Mutating a minibinder against a Fur family regulator

A helix-borne tyrosine sat in the middle of the site on this target, a Fur family transcriptional regulator from Eubacteriales, facing two helices of a 71-residue minibinder. All structures and binding outcomes here were computed, and none was measured.

Target: MIYSKQRELILKAVLENRVHPTADAVFSFLKPDHPELSLATVYRNLNQLAKNGLLIKIPVPGGADHFDGTLEPHYHMICEKCGAMVDVPREYVPPFDHEFEEKTGCRISGHAILFYGTCKHCASSAKASS

Starting binder: NLSPEERREFRRALKRFKEVLDEARRNGATEDEMDEMIDLAADLNDMDIDDPEYDAAVRRFIEIYRKYRRR

The two are predicted to dock like this:
């Protein structure tokens, strides 16, 4: 991957914040100190970093992609109340791929799982308001 | 050369770039089309208006934008 000061800056913004940001969030975070930065450049660099395996792109149906610096296999949950993205450890999900291939003769090249729910902060807020 | 209408349309789309991308995705743009819009916008931001590829890049961006804009 070709080195770029802007790409390094964008990568660090994702790695230093464990909130799985969107491109818009990364742009808003960086723009004050980097007024030359365009939103399109942030989108491009995040997509390139994900394509090269330095970040994970998390597609959200009907919403913006999120980006994660944790490369170990795992899954995510999106909070339906606030949009926060929560990590779901791999071990909470049984390894279905191999069993499916054995039972059916199909070959799986990959899978994706996105959970939907309520994060602990929104769950606590609902309880507190009641 | 870009028409005045093309120039205005392109400038308006860039002012609302996040919303343009969100709308395109909602309206069925493929990941390749989304990536192309992003790459074109990023290239155009750094490109001299005298670059021989400038007009073609703008027209290609507008083409994808028009395909998926809100009705």
């Amino acid at each position: 991957m070709i080195y770029s000061k802007q790409r390094e800056l964008i990568l660090k913004a994702v790695l230093e914040n464990r909130v799985h940001p969107t491109a818009d969030a990364v742009f808003s975070f960086l723009k004050p100190d980097h007024p030359e930065l365009s939103l399109a450049t942030v989108y491009r660099n995040l997509n390139q970093l994900a394509k090269n395996g330095l970040l994970i792109k998390i597609p959200v149906p009907g919403g913006a992609d999120h980006f994660d610096g944790t490369l170990e296999p795992h899954y995510h949950m999106i909070c339906e109340k606030c949009g926060a993205m929560v990590d779901v450890p791999r071990e909470y999900v049984p390894p279905f791929d191999h069993e499916f291939e054995e039972k059916t003769g199909c070959r799986i090249s990959g899978h994706a799982i996105l959970f939907y729910g309520t994060c602990k902060h929104c769950a606590s807020s609902a309880k507190a308001s009641s | 050369n870009l028409s005045p209408e093309e120039r205005r349309e392109f400038r308006r789309a860039l002012k609302r770039f996040k919303e343009v991308l969100d709308e395109a995705r909602r309206n069925g743009a493929t990941e390749d089309e989304m990536d192309e819009m992003i790459d074109l916008a990023a290239d155009l931001n750094d490109m001299d208006i005298d670059d021989p590829e400038y007009d073609a890049a703008v027209r290609r961006f507008i083409e994808i934008y028009r395909k998926y804009r809100r009705r």

Mutations always refer to the binder. Each mutant was compared with the baseline, the best design so far, and its mutations were kept only where stated.

E31L/A42T changed a glutamate salt-bridged to target K57, though close to target D65, and an alanine resting on target A40 and R44. Predicted affinity was greatly reduced. No reliable pose emerged; a lost salt bridge or crowding by the branched threonine could have been responsible.

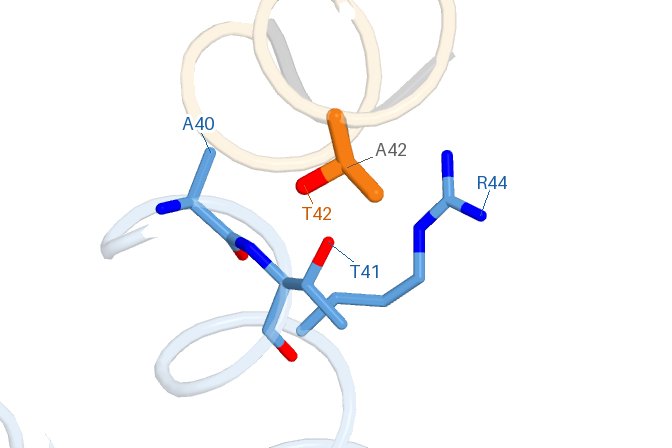
A42T overlaid on the baseline pose near target A40, T41 and R44, with the old side chain gray, the new one orange and target residues blue. Dashes in these pictures mark polar contacts in a single prediction; only those that persist from model to model count as bonds in the text.

F17Y/I38R altered the phenylalanine against target L39, A40 and Y43, and the isoleucine against target Y43 and R44. Versus the baseline, it was predicted to bind far worse. Its placement was uncertain, perhaps because polar groups had entered a greasy patch, with a positive charge beside target R44.

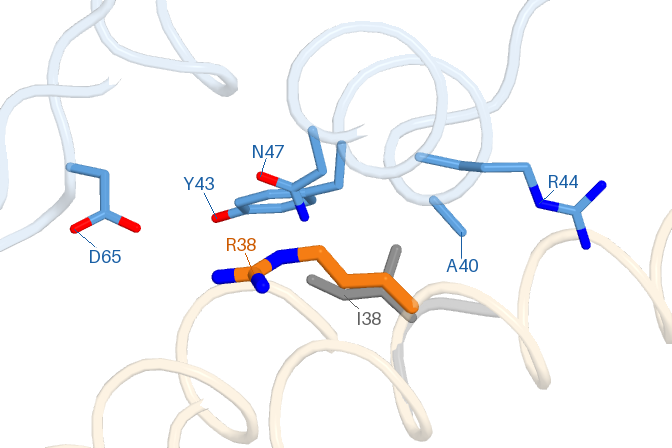
I38R overlaid on the baseline pose near target Y43, R44 and N47.

F17H/L21R replaced the same phenylalanine and a leucine lying on target Y43. This mutant probably bound far worse, by the prediction. It found no convincing pose, and I suspect the target tyrosine had lost its hydrophobic cover.

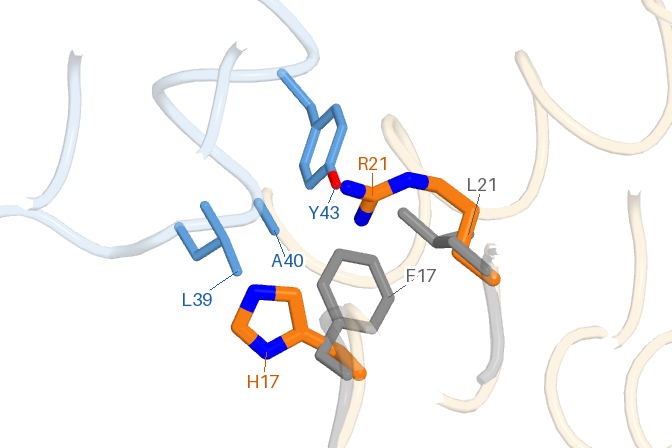
F17H/L21R overlaid on the baseline pose near target L39, A40 and Y43.

K18Y/D43P changed a lysine touching target D24 and an aspartate salt-bridged to target R44. With these mutations, affinity was expected to drop steeply. No contacts could be trusted. Proline removed the charge and lacks the backbone NH a helix uses, making it a plausible culprit.

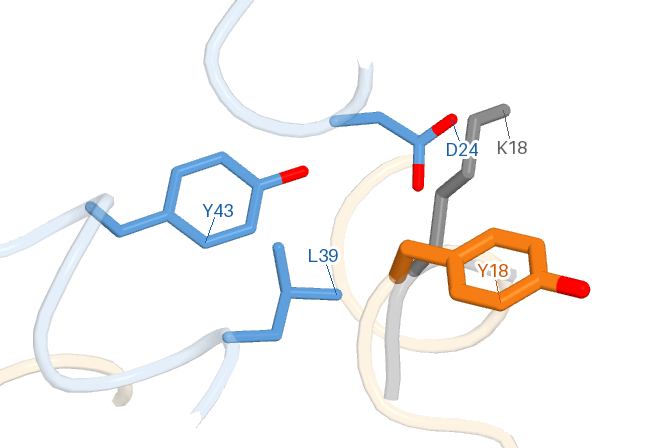
K18Y overlaid on the baseline pose near target D24, L39 and Y43.

F17W/I38S changed two residues that both leaned on target Y43. Computed affinity was reduced, and the pose was unresolved. Tryptophan may have been too bulky, or serine too small and polar to replace isoleucine's packing.

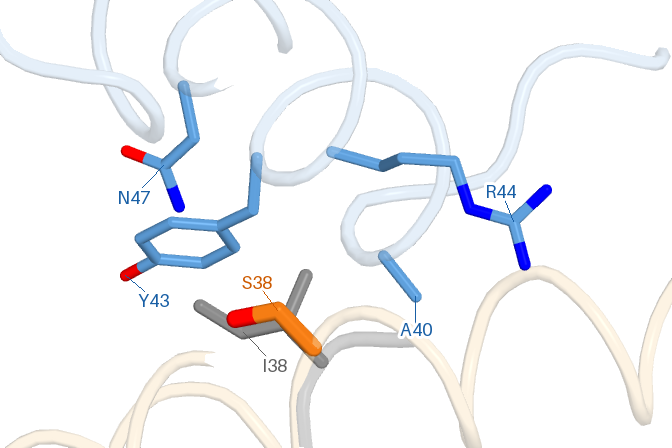
I38S overlaid on the baseline pose near target A40, Y43 and R44.

D35R/A42T changed an aspartate grazing target N47 and the alanine on target A40 and R44. Against the baseline, modelled binding was far worse, with no dependable pose. Threonine again came under suspicion, although arginine near the target's basic residues could also have hurt.

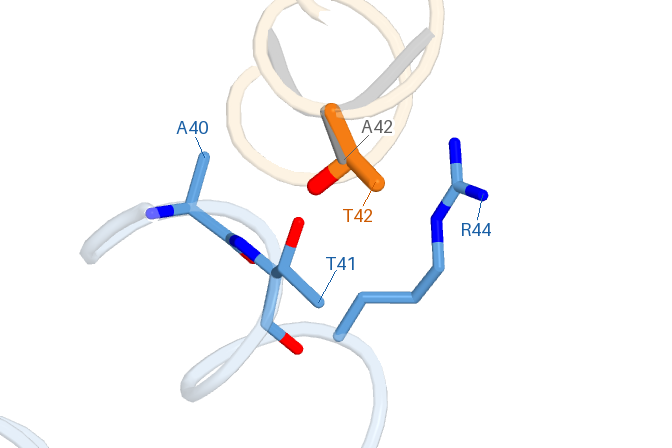
A42T overlaid on the baseline pose beside target A40, T41 and R44.

L21M/R25Y replaced the leucine on target Y43 and an arginine salt-bridged to target D65. The mutant was predicted to bind far worse and could not be placed reliably. Tyrosine could not supply the positive charge, and flexible methionine may have packed less well.

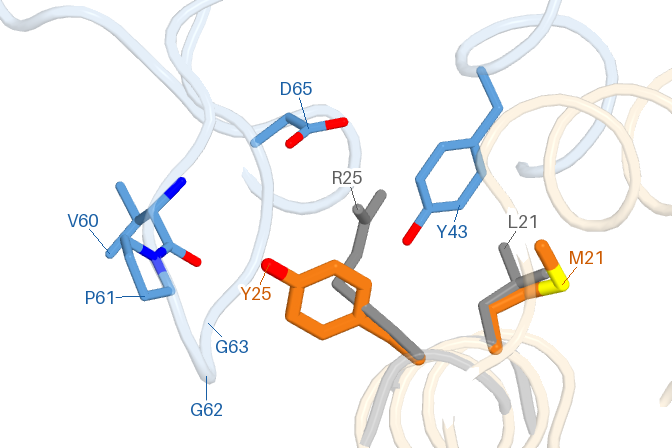
L21M/R25Y overlaid on the baseline pose near target Y43, G63 and D65.

E31T/N45R changed the partner of target K57 and an asparagine just brushing target S38. Affinity was expected to decrease sharply. The pose was unclear, but removing an acid while adding a base may have suited this partly basic surface poorly.

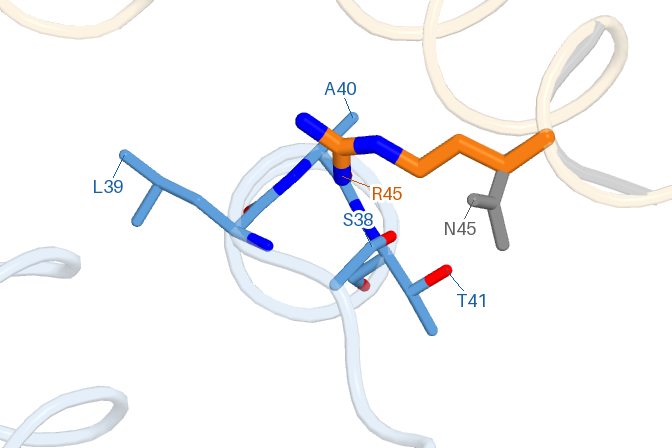
N45R overlaid on the baseline pose near target S38, A40 and T41.

I38R/D39E changed the isoleucine on target Y43 and R44, plus an aspartate holding that arginine through a salt bridge and a backbone hydrogen bond. Predicted affinity was reduced, with no settled pose. Since glutamate kept the charge, the isoleucine's replacement seemed the likelier cause.

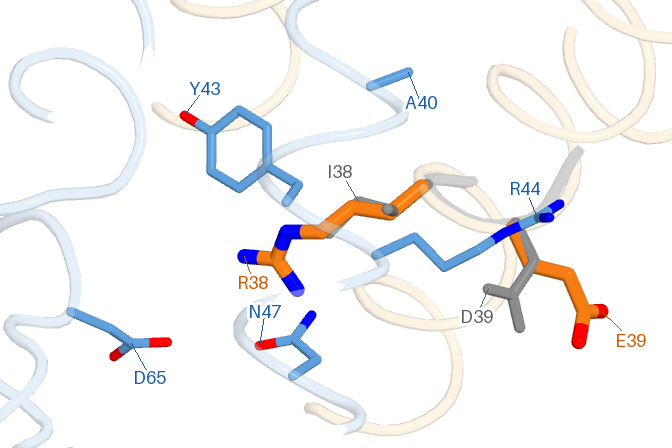
I38R/D39E overlaid on the baseline pose near target Y43, R44 and N47.

R25K/I64L swapped the arginine paired with target D65 and a third-helix isoleucine with no lasting target contact. Versus the baseline, it was predicted to bind better, and both mutations were kept. Binder K25 retained the salt bridge and added a hydrogen bond to the backbone of target G63, while binder L64 still made no steady contact. Lysine may have fitted this loop more neatly, though neither mutation was tested alone.

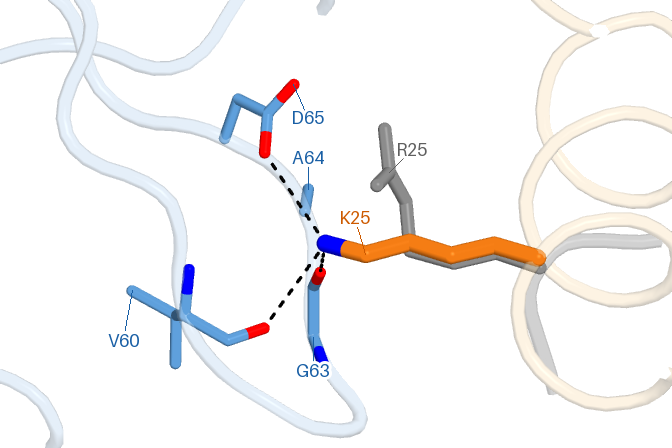
R25K beside target V60, G63, A64 and D65.

D22L/N45H changed an aspartate skimming target A64 and the asparagine, which now rested on target S38. This mutant probably bound better, as modelled, and became the baseline. Binder L22 packed against target G63 and A64, binder H45 stayed on target S38, and binder R26 gained packing and a hydrogen bond to the backbone of target G62. Fuller coverage of the loop was a plausible reason, but histidine may have contributed.

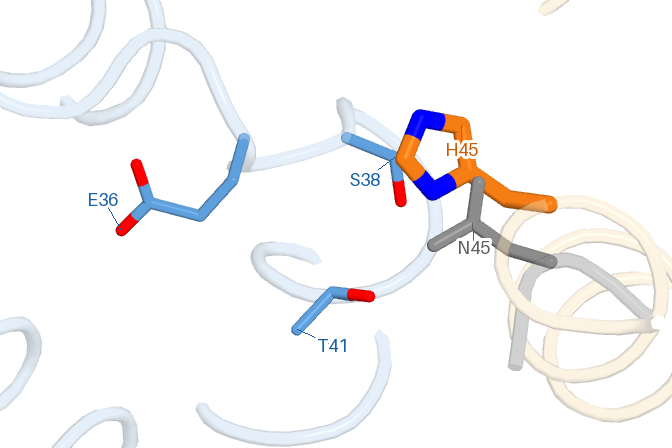
N45H beside target E36, S38 and T41.

L21P/E31Q replaced the leucine on target Y43 and the glutamate paired with target K57. With this pair, affinity was expected to fall greatly. No trustworthy pose remained, possibly because proline disrupted the first helix while glutamine gave up the charge.

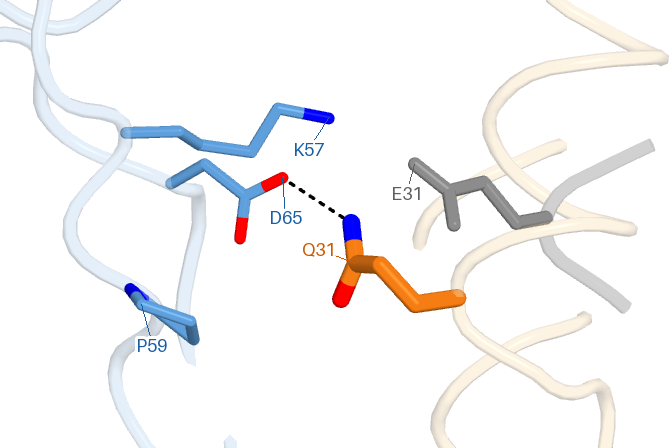
E31Q beside target K57, P59 and D65.

A41S/H45E changed an alanine scarcely reaching target A40 and the histidine on target S38. Computed affinity was reduced. Binder S41 remained marginal, binder E45 hydrogen-bonded to target S38 and T41, and binder D35 gained a hydrogen bond to target N47. These contacts did not explain the loss, though stripping water from polar groups can cost more than new bonds repay.

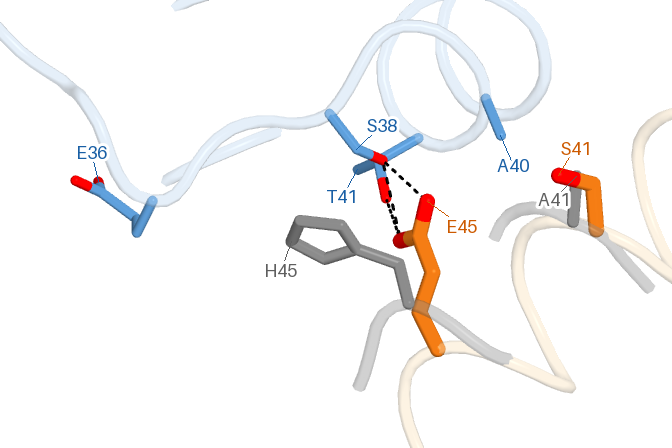
A41S/H45E beside target S38, A40 and T41.

K18E/D39N changed the lysine against target D24 and an aspartate salt-bridged to target R44. Versus the baseline, predicted binding was better, and both mutations were carried forward. Binder E18 still touched target D24, despite their like charges, and hydrogen-bonded to target Y43. Binder N39 hardly reached target R44, while binder A42 regained packing there. The new bond and packing may have outweighed the poorer charge pairing.

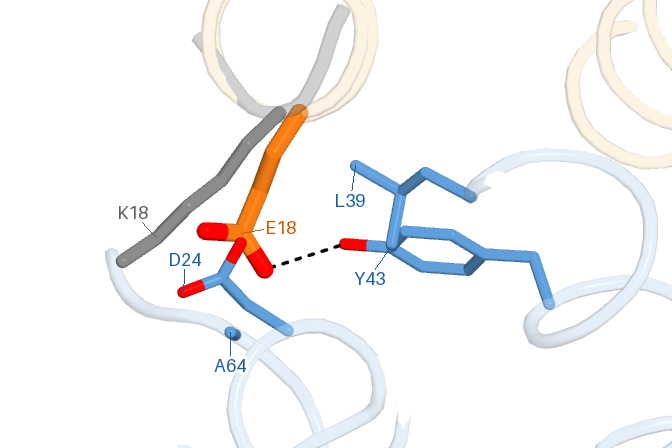
K18E beside target D24, L39, Y43 and A64.

F17V/L22S changed the phenylalanine on target L39, A40 and Y43 and the leucine on target G63 and A64. The mutant was predicted to bind far worse. It lacked a credible pose, probably because both smaller side chains surrendered hydrophobic contact.

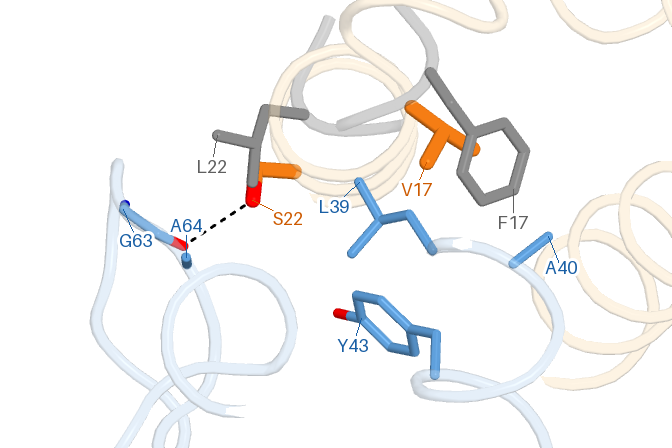
F17V/L22S beside target L39, A40, Y43, G63 and A64.

A41G/A42I changed one alanine at the fringe of target A40 and another seated on target A40 and R44. Affinity was expected to decrease greatly, and the pose was undetermined. Glycine may have loosened the helix, and isoleucine, like threonine earlier, may have been too large for its spot.

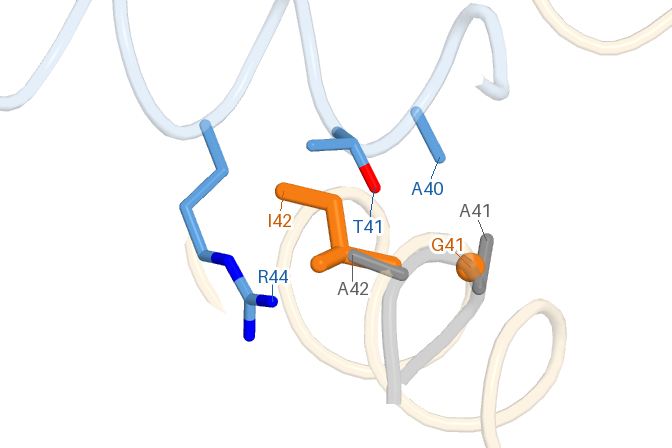
A41G/A42I overlaid on the baseline pose near target A40, T41 and R44.

The best design overall carried K18E/D22L/R25K/D39N/N45H/I64L. It was predicted to bind far better than the start, with a confidently modelled interface.

Final binder: NLSPEERREFRRALKRFEEVLLEAKRNGATEDEMDEMINLAADLHDMDIDDPEYDAAVRRFIELYRKYRRR

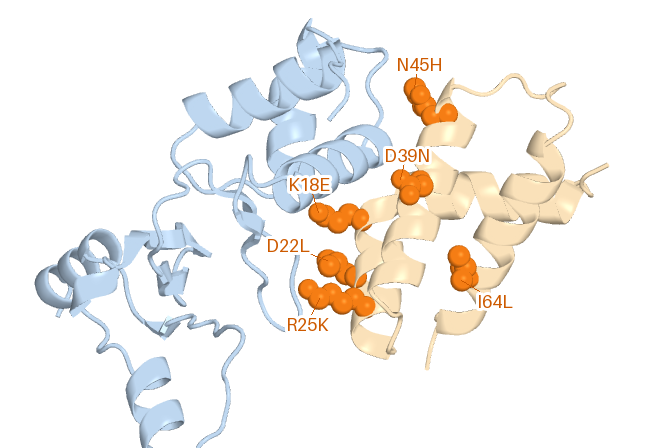
The final complex, with the target pale blue, the binder pale orange and side chains differing from the start as orange spheres.

The predictions favored a hydrophobic center, with binder F17, L21 and I38 around target Y43 and a small binder A42 against target A40 and R44. Along the target loop from G63 to D65, they favored leucine at binder position 22 for packing and lysine at 25 for charge and hydrogen bonding. Around the rim, binder E18 hydrogen-bonded to target Y43, binder H45 lay on target S38, and the binder acids D35 and D43 paired with target K51 and R44, respectively.

The predictions disfavored mutants with polar or resized residues in the hydrophobic center, branched side chains at binder position 42, or proline or glycine in the contacting helices. Every mutant lacking binder E31 also fared badly, although its salt bridge was absent from the final interface. Since all mutations came in pairs, each single-position preference remained an inference.